Variants of a minibinder against a Beijerinckiaceae DUF2147 protein

The target was a DUF2147 domain-containing protein from Beijerinckiaceae.

Target sequence: MNHLTAAAAAIIAALSSPSVASPAGEWRIADGTANVAIRSCGANFCGYVSWAKDSDMIGKPVLISMKPNGDVWAGSIVNARDGQKYIGRMSLRGEQVLKVEGCVLGGMICGGQQWSRLK

Starting minibinder sequence: NEEGLSEDEKEELLLRRLQNAIAQRLERGLTPEERAAEAAALRASGADLAQVPLSQEEFEEMRREYARRQQQ

The two are predicted to dock like this:
């Protein structure tokens, strides 16, 4: 004597990850001395120092016009302390790590860091 | 220390130093004083020379040297 109501098999949308991974959020740079807030700016992403041990750095731009291009975003990266610009690339490694690269000499020499998501 | 390295090994070391210098310059919280202190500590600890921070003058000279090697 079992009246099994077919439990509504309403598949909860929470089972599908709605997070198409996005670079937007709050990120801690590799050495932990600053955080960068990344937000949409038009069709691209822009990033600014949201916290830093050196408070004079807060608010300075770091990522400029990072345009989607397949699995990466490309634009410009600026060292906020001295204004040096690099050809910039960033890509997600999962949801919690952002690989960030700067390049000089027209892309011939690149160096990078991994940033950790805070939010 | 480039002593005893082949030309290919010298170029690889130069590339690694430039790549690390770019990565270090992407940091936002270090002052010039903190960067100099880190460089001194790394040298004292025997750290890989490719990891030692470069002054802006040293960085620009290494960029020029790498460009010269690519044109030969």
């Amino acid at each position: 004597m079992n009246h099994l109501t077919a439990a509504a098999a309403a598949i909860i949308a929470a089972l599908s990850s709605p997070s198409v991974a996005s670079p937007a959020g709050e990120w801690r740079i590799a050495d932990g001395t600053a955080n960068v807030a990344i937000r949409s700016c038009g069709a691209n992403f822009c990033g600014y120092v949201s916290w830093a041990k050196d408070s004079d750095m807060i608010g300075k731009p770091v990522l400029i016009s990072m345009k989607p291009n397949g699995d990466v975003w490309a634009g410009s990266i600026v060292n906020a302390r001295d204004g040096q610009k690099y050809i910039g690339r960033m890509s997600l490694r999962g949801e919690q790590v952002l690989k960030v690269e700067g390049c000089v000499l027209g892309g011939m020499i690149c160096g990078g860091q991994q940033w950790s998501r805070l939010k | 220390n480039e002593e005893g390295l082949s030309e290919d090994e010298k170029e690889e070391l130069l590339l690694r130093r430039l790549q690390n210098a770019i990565a270090q310059r992407l940091e936002r919280g270090l002052t010039p004083e903190e960067r100099a202190a880190e460089a001194a500590a790394l040298r004292a600890s025997g750290a890989d020379l490719a990891q030692v921070p470069l002054s802006q003058e040293e960085f620009e000279e290494m960029r020029r040297e790498y460009a010269r090697r690519q044109q030969q």

Binding was never measured, and every structure and outcome described here is a computational prediction.

(1) The paired swaps A23P/L30P made the modelled interaction much weaker than in the starting design, which remained the template, the best design so far and the basis for the next. In the binder's first helix, Ala23 had rested against target Gly112 and formed a backbone hydrogen bond to target Gln113. In the following loop, the backbone of Leu30 had bonded to target Arg81. The variant could not be placed reliably on the target. Proline lacks an amide hydrogen and often distorts helices, which made position 23 a plausible cause, although this design did not separate the two swaps.

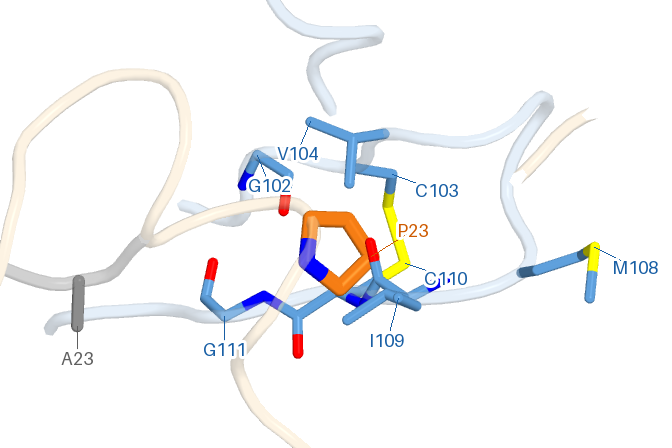
A23P overlaid on the template's pose near target Ile109, Cys110 and Gly111, with the old side chain in gray, the new one in orange and target residues in blue. These views use one predicted model apiece and draw its polar contacts as dashes; the text follows the consensus of the predictions, so the two can differ.

(2) With R28E/F59Y, the modelled interaction became far weaker, and neither swap was kept. Binder Arg28, in the loop, had only grazed target Ile29, Thr33, Met57 and Asn79, while Phe59, in the binder's third helix, had no consistent partner. These sparse contacts did not explain the loss, and the variant gave no dependable pose. One possibility was that a second acid beside binder Glu27 added to the repulsion from target Asp31.

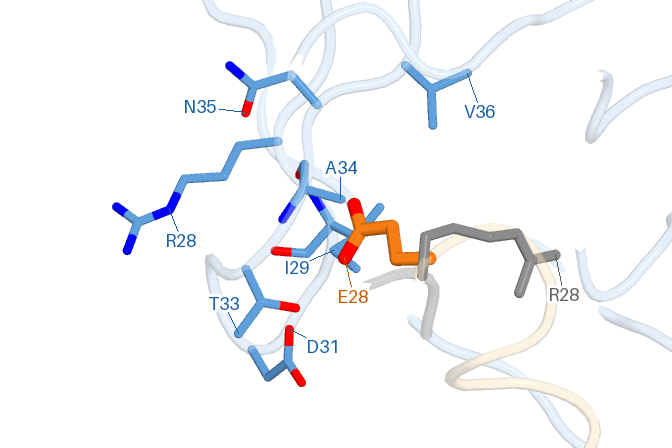
R28E superimposed on the template's pose, with target Ile29, Asp31 and Thr33 among the residues drawn.

(3) The single swap E27V made the modelled interaction much stronger. In the binder's loop, Glu27 had lain against target Asp31, bringing two negative charges together. Val27 instead nestled against target Ile29, Val62 and Trp115 and made a backbone hydrogen bond to Gln113. Binder Glu34 also gained a contact with target Lys53. The swap probably helped in two ways, by relieving the repulsion and by covering a hydrophobic patch with a nonpolar side chain. This design became the template.

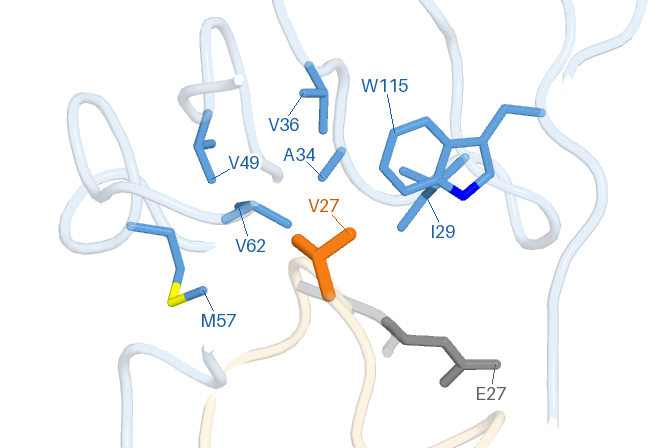
E27V shown with target Ile29, Val36, Val62 and Trp115.

(4) G29Q weakened the modelled interaction greatly and was set aside. Binder Gly29 had engaged the target through its main chain, which formed hydrogen bonds to Thr33 and to the backbone of Asp54. With glutamine there, no trustworthy arrangement of the complex emerged. Glycine can adopt backbone angles that are costly for other residues, so the loop may have needed that freedom, or it may have lacked room for a side chain.

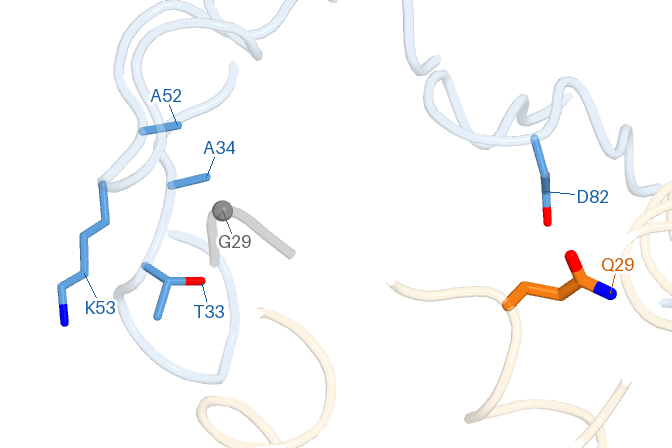
G29Q laid over the template's pose beside target Thr33, Lys53 and Asp82.

(5) Combining swaps in the first helix, Q19H/R25Y gave a much weaker modelled interaction, and the template stood. Binder His19, like the glutamine before it, only brushed target Ile109, Cys110 and Gly111. Binder Tyr25 kept the backbone hydrogen bond to target Asn79 but lost the arginine's packing against Tyr86. Binder Ile22, Leu26 and Tyr66 also lost contact with target Val104, Gln113 and Met108, respectively. Such scattered losses suggested that one or both new rings had shifted the binder in its site.

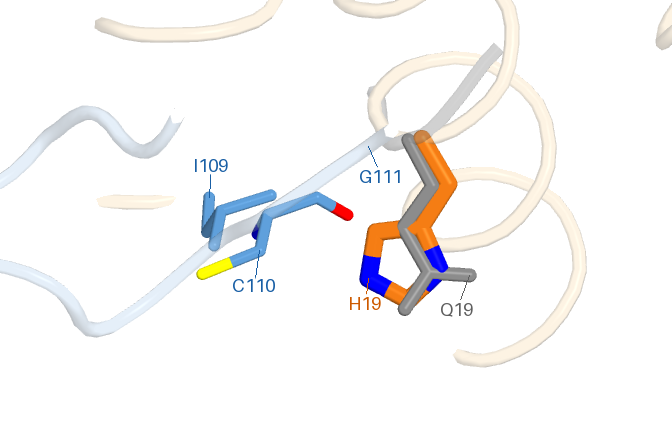
Q19H next to target Ile109, Cys110 and Gly111.

(6) R25N left the modelled interaction about as strong as before and was not adopted. Binder Asn25 retained the backbone bond to target Asn79 and replaced the arginine's packing against Tyr86 with hydrogen bonds to target Asn79, Asp82 and Tyr86. Among other adjustments, binder Leu26 exchanged target Gln113 for Tyr86, and binder Val27 lost its backbone bond to Gln113. Polar groups must shed water to pair with each other, which may explain why the added hydrogen bonds brought no net benefit.

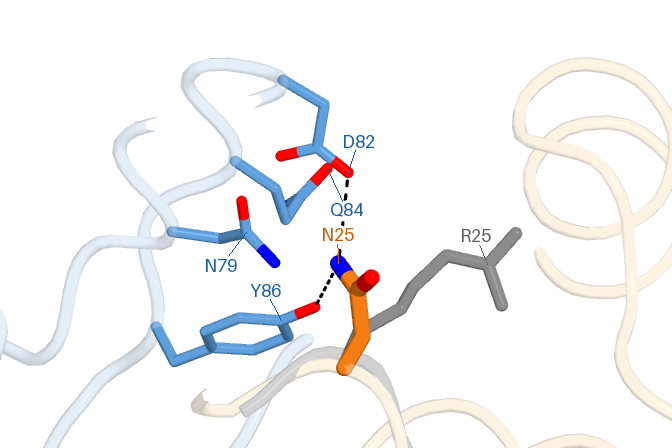
R25N among target Asn79, Asp82, Gln84 and Tyr86.

(7) When L30P was made alone, the modelled interaction grew stronger, and the swap joined E27V in the template. Binder Leu30 had touched target Thr33 and bonded through its backbone to Arg81, whereas Pro30 only skimmed Arg81. The gains lay elsewhere, as binder Ala23 reached target Gly111 and binder Leu26 reached target Tyr86 and Glu101. Some polar links disappeared, including a salt bridge from binder Arg28 to target Asp31. Proline may have stiffened the loop in a shape that seated the preceding residues better. The result also pointed to A23P as the likelier cause of the loss in design 1, although the templates differed.

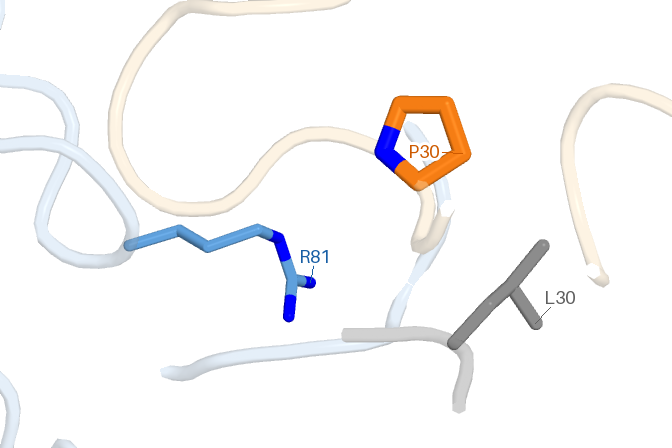
L30P near target Arg81, with the earlier binder superimposed on the new pose.

(8) After I22M, the strength of the modelled interaction was essentially unchanged, so isoleucine stayed. From the binder's first helix, Ile22 had covered target Tyr86, Gly102, Val104, Ile109, Cys110 and Gly111. Methionine kept Tyr86, Gly102 and Gly111 and added Cys103, but gave up the others. Among the accompanying shifts, binder Phe59 came against target Val104. The site appeared able to accept a differently shaped hydrophobic side chain, perhaps because neighbouring residues compensated.

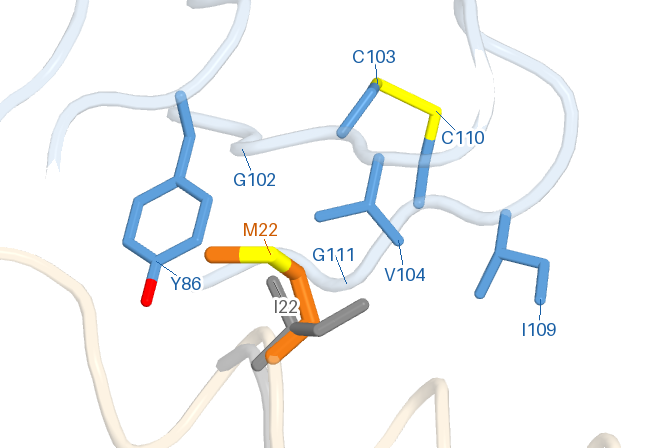
I22M facing target Tyr86, Gly102, Cys103, Val104 and Gly111.

(9) A23Q made no appreciable difference to the modelled interaction and was not carried forward. Binder Gln23 reproduced the alanine's contacts with target Gly111 and Gly112 and its backbone hydrogen bond to Gln113, while binder Leu26 lost touch with target Glu101. Because the longer side chain found no new partner, this helical position seemed to depend mainly on the placement of its backbone.

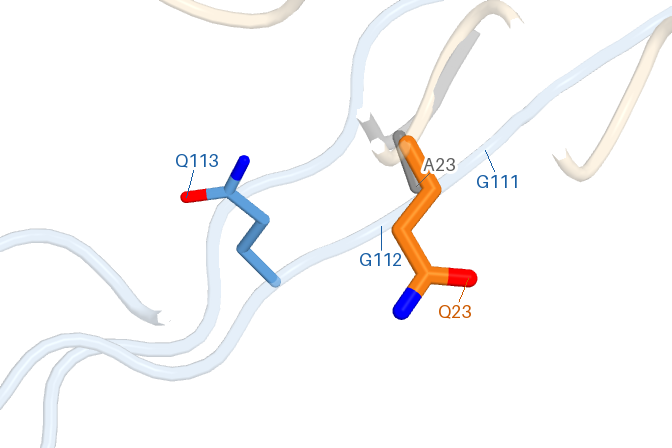
A23Q alongside target Gly111, Gly112 and Gln113.

(10) With A67S, the modelled interaction held steady, and the template was retained. Ala67, in the binder's third helix, had leaned on Leu105 in a target loop, whereas the more polar serine made no persistent contact. That small hydrophobic contact therefore seemed to contribute little.

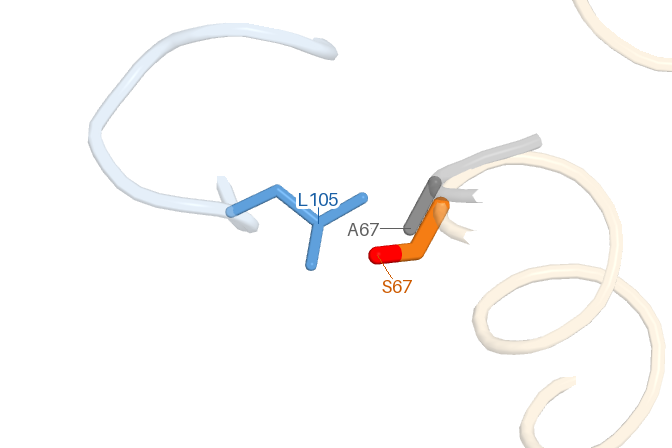
A67S shown with target Leu105.

(11) Q56R produced a modelled interaction of similar strength and was not kept. Gln56, in the binder's third helix, had made only glancing contact with target Asp82 and Gln84. Arg56 lay against both, forming a salt bridge with Asp82 and a hydrogen bond to its backbone. Binder Arg25 also gained a salt bridge to target Asp82 and hydrogen bonds to Gln84 and Tyr86. The cost of desolvating and ordering two long, charged side chains may have offset this richer network.

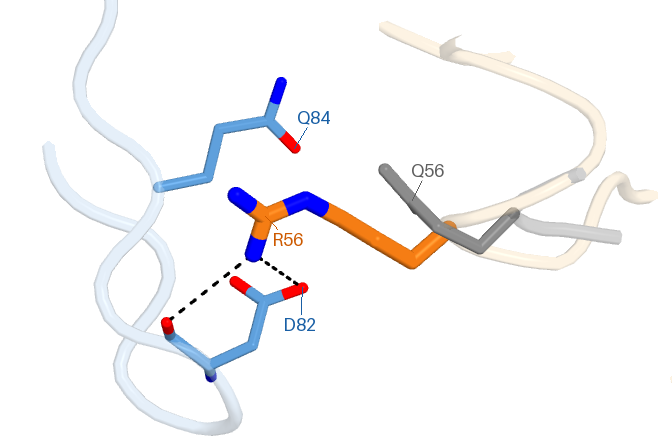
Q56R beside target Asp82 and Gln84.

(12) The double swap L18G/L26A left the modelled interaction far weaker and was discarded. Leu18, in the binder's first helix, had rested on target Ile109, and Leu26, in its loop, had spanned target Ile77, Tyr86, Val100, Glu101 and Gln113. No reliable pose was obtained for the variant. Both swaps removed hydrophobic bulk, and glycine could also have loosened the helix. The broad reach of Leu26 suggested an important role, but its share of the loss was not isolated.

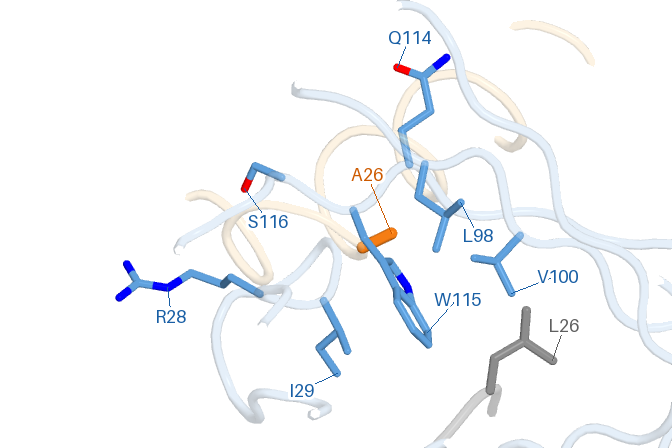
L26A overlaid on the template's pose, with target Ile29, Leu98, Val100 and Trp115.

(13) I22Q weakened the modelled interaction, and the template kept its isoleucine. Binder Gln22 still met target Tyr86, Gly102 and Gly111 and added a hydrogen bond to the backbone of Gly102, but it lost Val104, Ile109 and Cys110. Methionine had given up those same contacts without penalty in design 8. The likelier explanation was therefore polarity, with one hydrogen bond failing to repay the burial of an amide on a largely nonpolar surface.

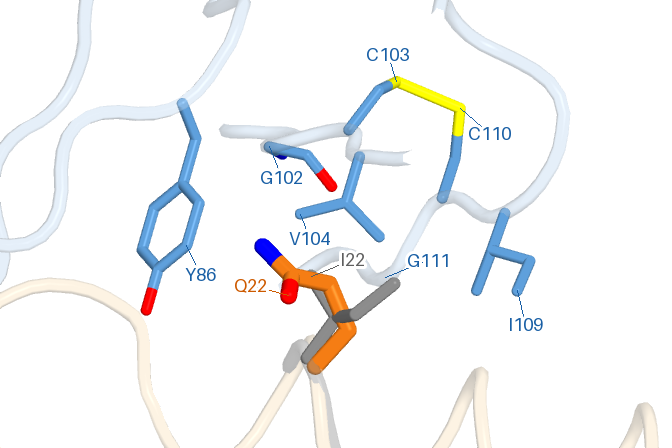
I22Q with target Tyr86, Gly102, Val104, Ile109 and Gly111.

(14) For A67E, the modelled interaction was about level with that of the template, which stayed in place. Binder Glu67 touched target Leu105 as alanine had, presumably through the nonpolar stem of its side chain. Together with the serine variant, this suggested that the position tolerated changes in both size and polarity.

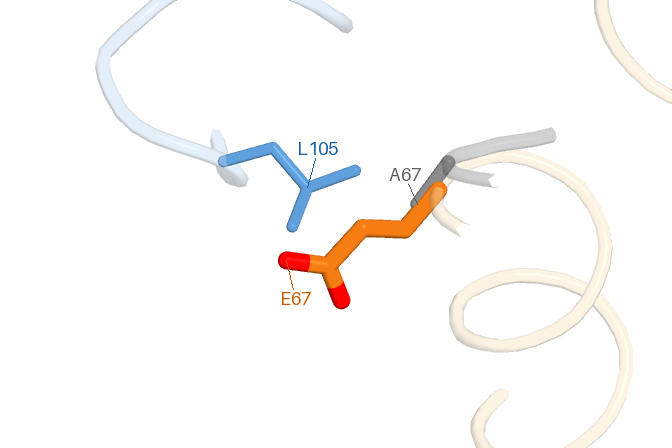
A67E next to target Leu105.

(15) Q19M/L26R sharply weakened the modelled interaction, and both swaps were dropped. Binder Gln19 had been only in light contact with target Ile109, Cys110 and Gly111, whereas binder Leu26 had occupied the patch around target Ile77, Tyr86 and Val100. The variant's position on the target was too uncertain to yield contacts. A charged arginine would probably suit that patch poorly, even with target Glu101 nearby. This reading agreed with design 12, although position 26 had again been changed together with another.

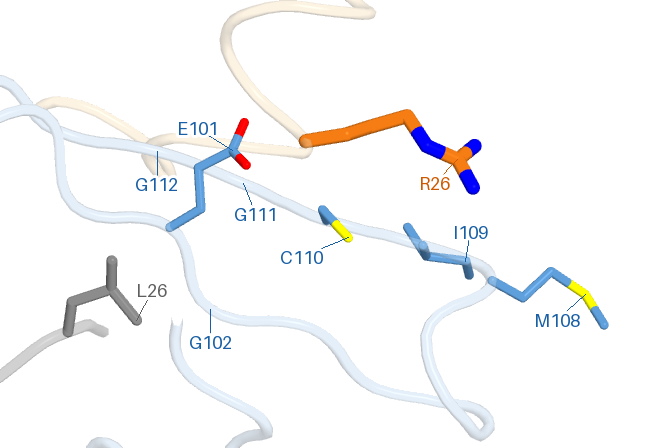
L26R laid over the template's pose near target Glu101, Gly102, Cys110 and Gly111.

(16) With R28V/R63V, the modelled interaction became stronger, and both swaps entered the template. In the binder's loop, Arg28 had formed a salt bridge with target Asp54 but had also sat close to the positive charges of target Lys53 and Arg81. Val28 gave up these charge interactions while keeping the contact with target Met57 and the backbone bond to Asn79. In the binder's third helix, Val63 preserved the arginine's contact with target Val104 and added Ile109. Elsewhere, binder Thr31 met target Arg81, while binder Val27 lost target Ile29 and Val36. Reduced repulsion, better hydrophobic packing by the helix, or both could have accounted for the gain.

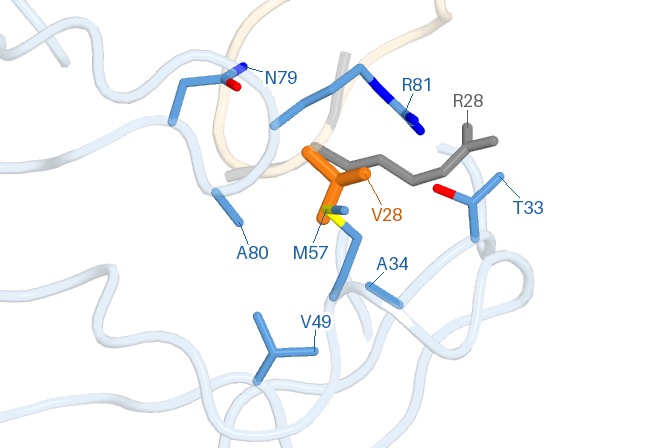
R28V among target Thr33, Met57, Asn79 and Arg81.

(17) On its own, F59Y neither strengthened nor weakened the modelled interaction noticeably, and it was not adopted. Binder Phe59 had only grazed target Gln84 and Val104, and tyrosine added an equally faint contact with Tyr86. Small changes elsewhere ran both ways, as binder Val27 regained target Ile29 and binder Val63 lost target Val104. The tolerance of tyrosine suggested that R28E had caused the loss in design 2, though on a different template.

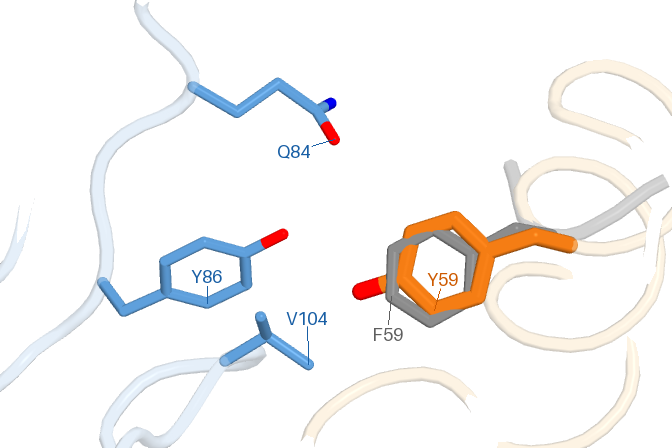
F59Y near target Gln84, Tyr86 and Val104.

The best of the series was design 16, which carried E27V/R28V/L30P/R63V. Its interface was predicted with confidence, and its modelled interaction was much stronger than that of the starting design.

Final sequence: NEEGLSEDEKEELLLRRLQNAIAQRLVVGPTPEERAAEAAALRASGADLAQVPLSQEEFEEMVREYARRQQQ

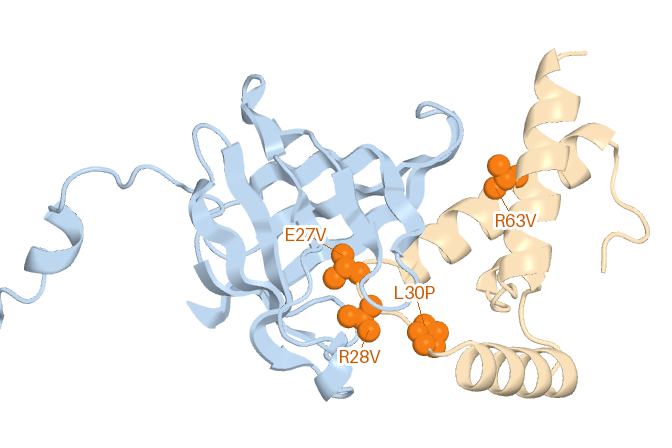
The whole final complex, with the target in pale blue, the binder in pale orange and the side chains that differ from the start as orange spheres.

Overall, the predictions favored a binder that laid hydrophobic side chains across the target's strands. Binder position 22 suited isoleucine or methionine against target Tyr86 and Gly102, and position 27 suited valine against target Val62 and Trp115. Leucine at binder position 26, against target Ile77 and Tyr86, also appeared important, although the evidence came only from paired swaps. The same caution applied to binder Leu18 and Val63 on target Ile109, and to binder Val28 on target Met57. The binder's loop fared best with glycine at 29 and proline at 30, and backbone hydrogen bonds from in and around this loop tied it to target Asn79, Ala80, Arg81 and Gln113.

The predictions disfavored an acid at binder position 27 and glutamine at 22 or 29. Less directly, they argued against proline at 23, an acid at 28, a small or charged residue at 26, and the pairing of histidine at 19 with tyrosine at 25. Extra polar bonds from binder positions 25 and 56 brought no predicted advantage, and position 67 accepted each residue tried.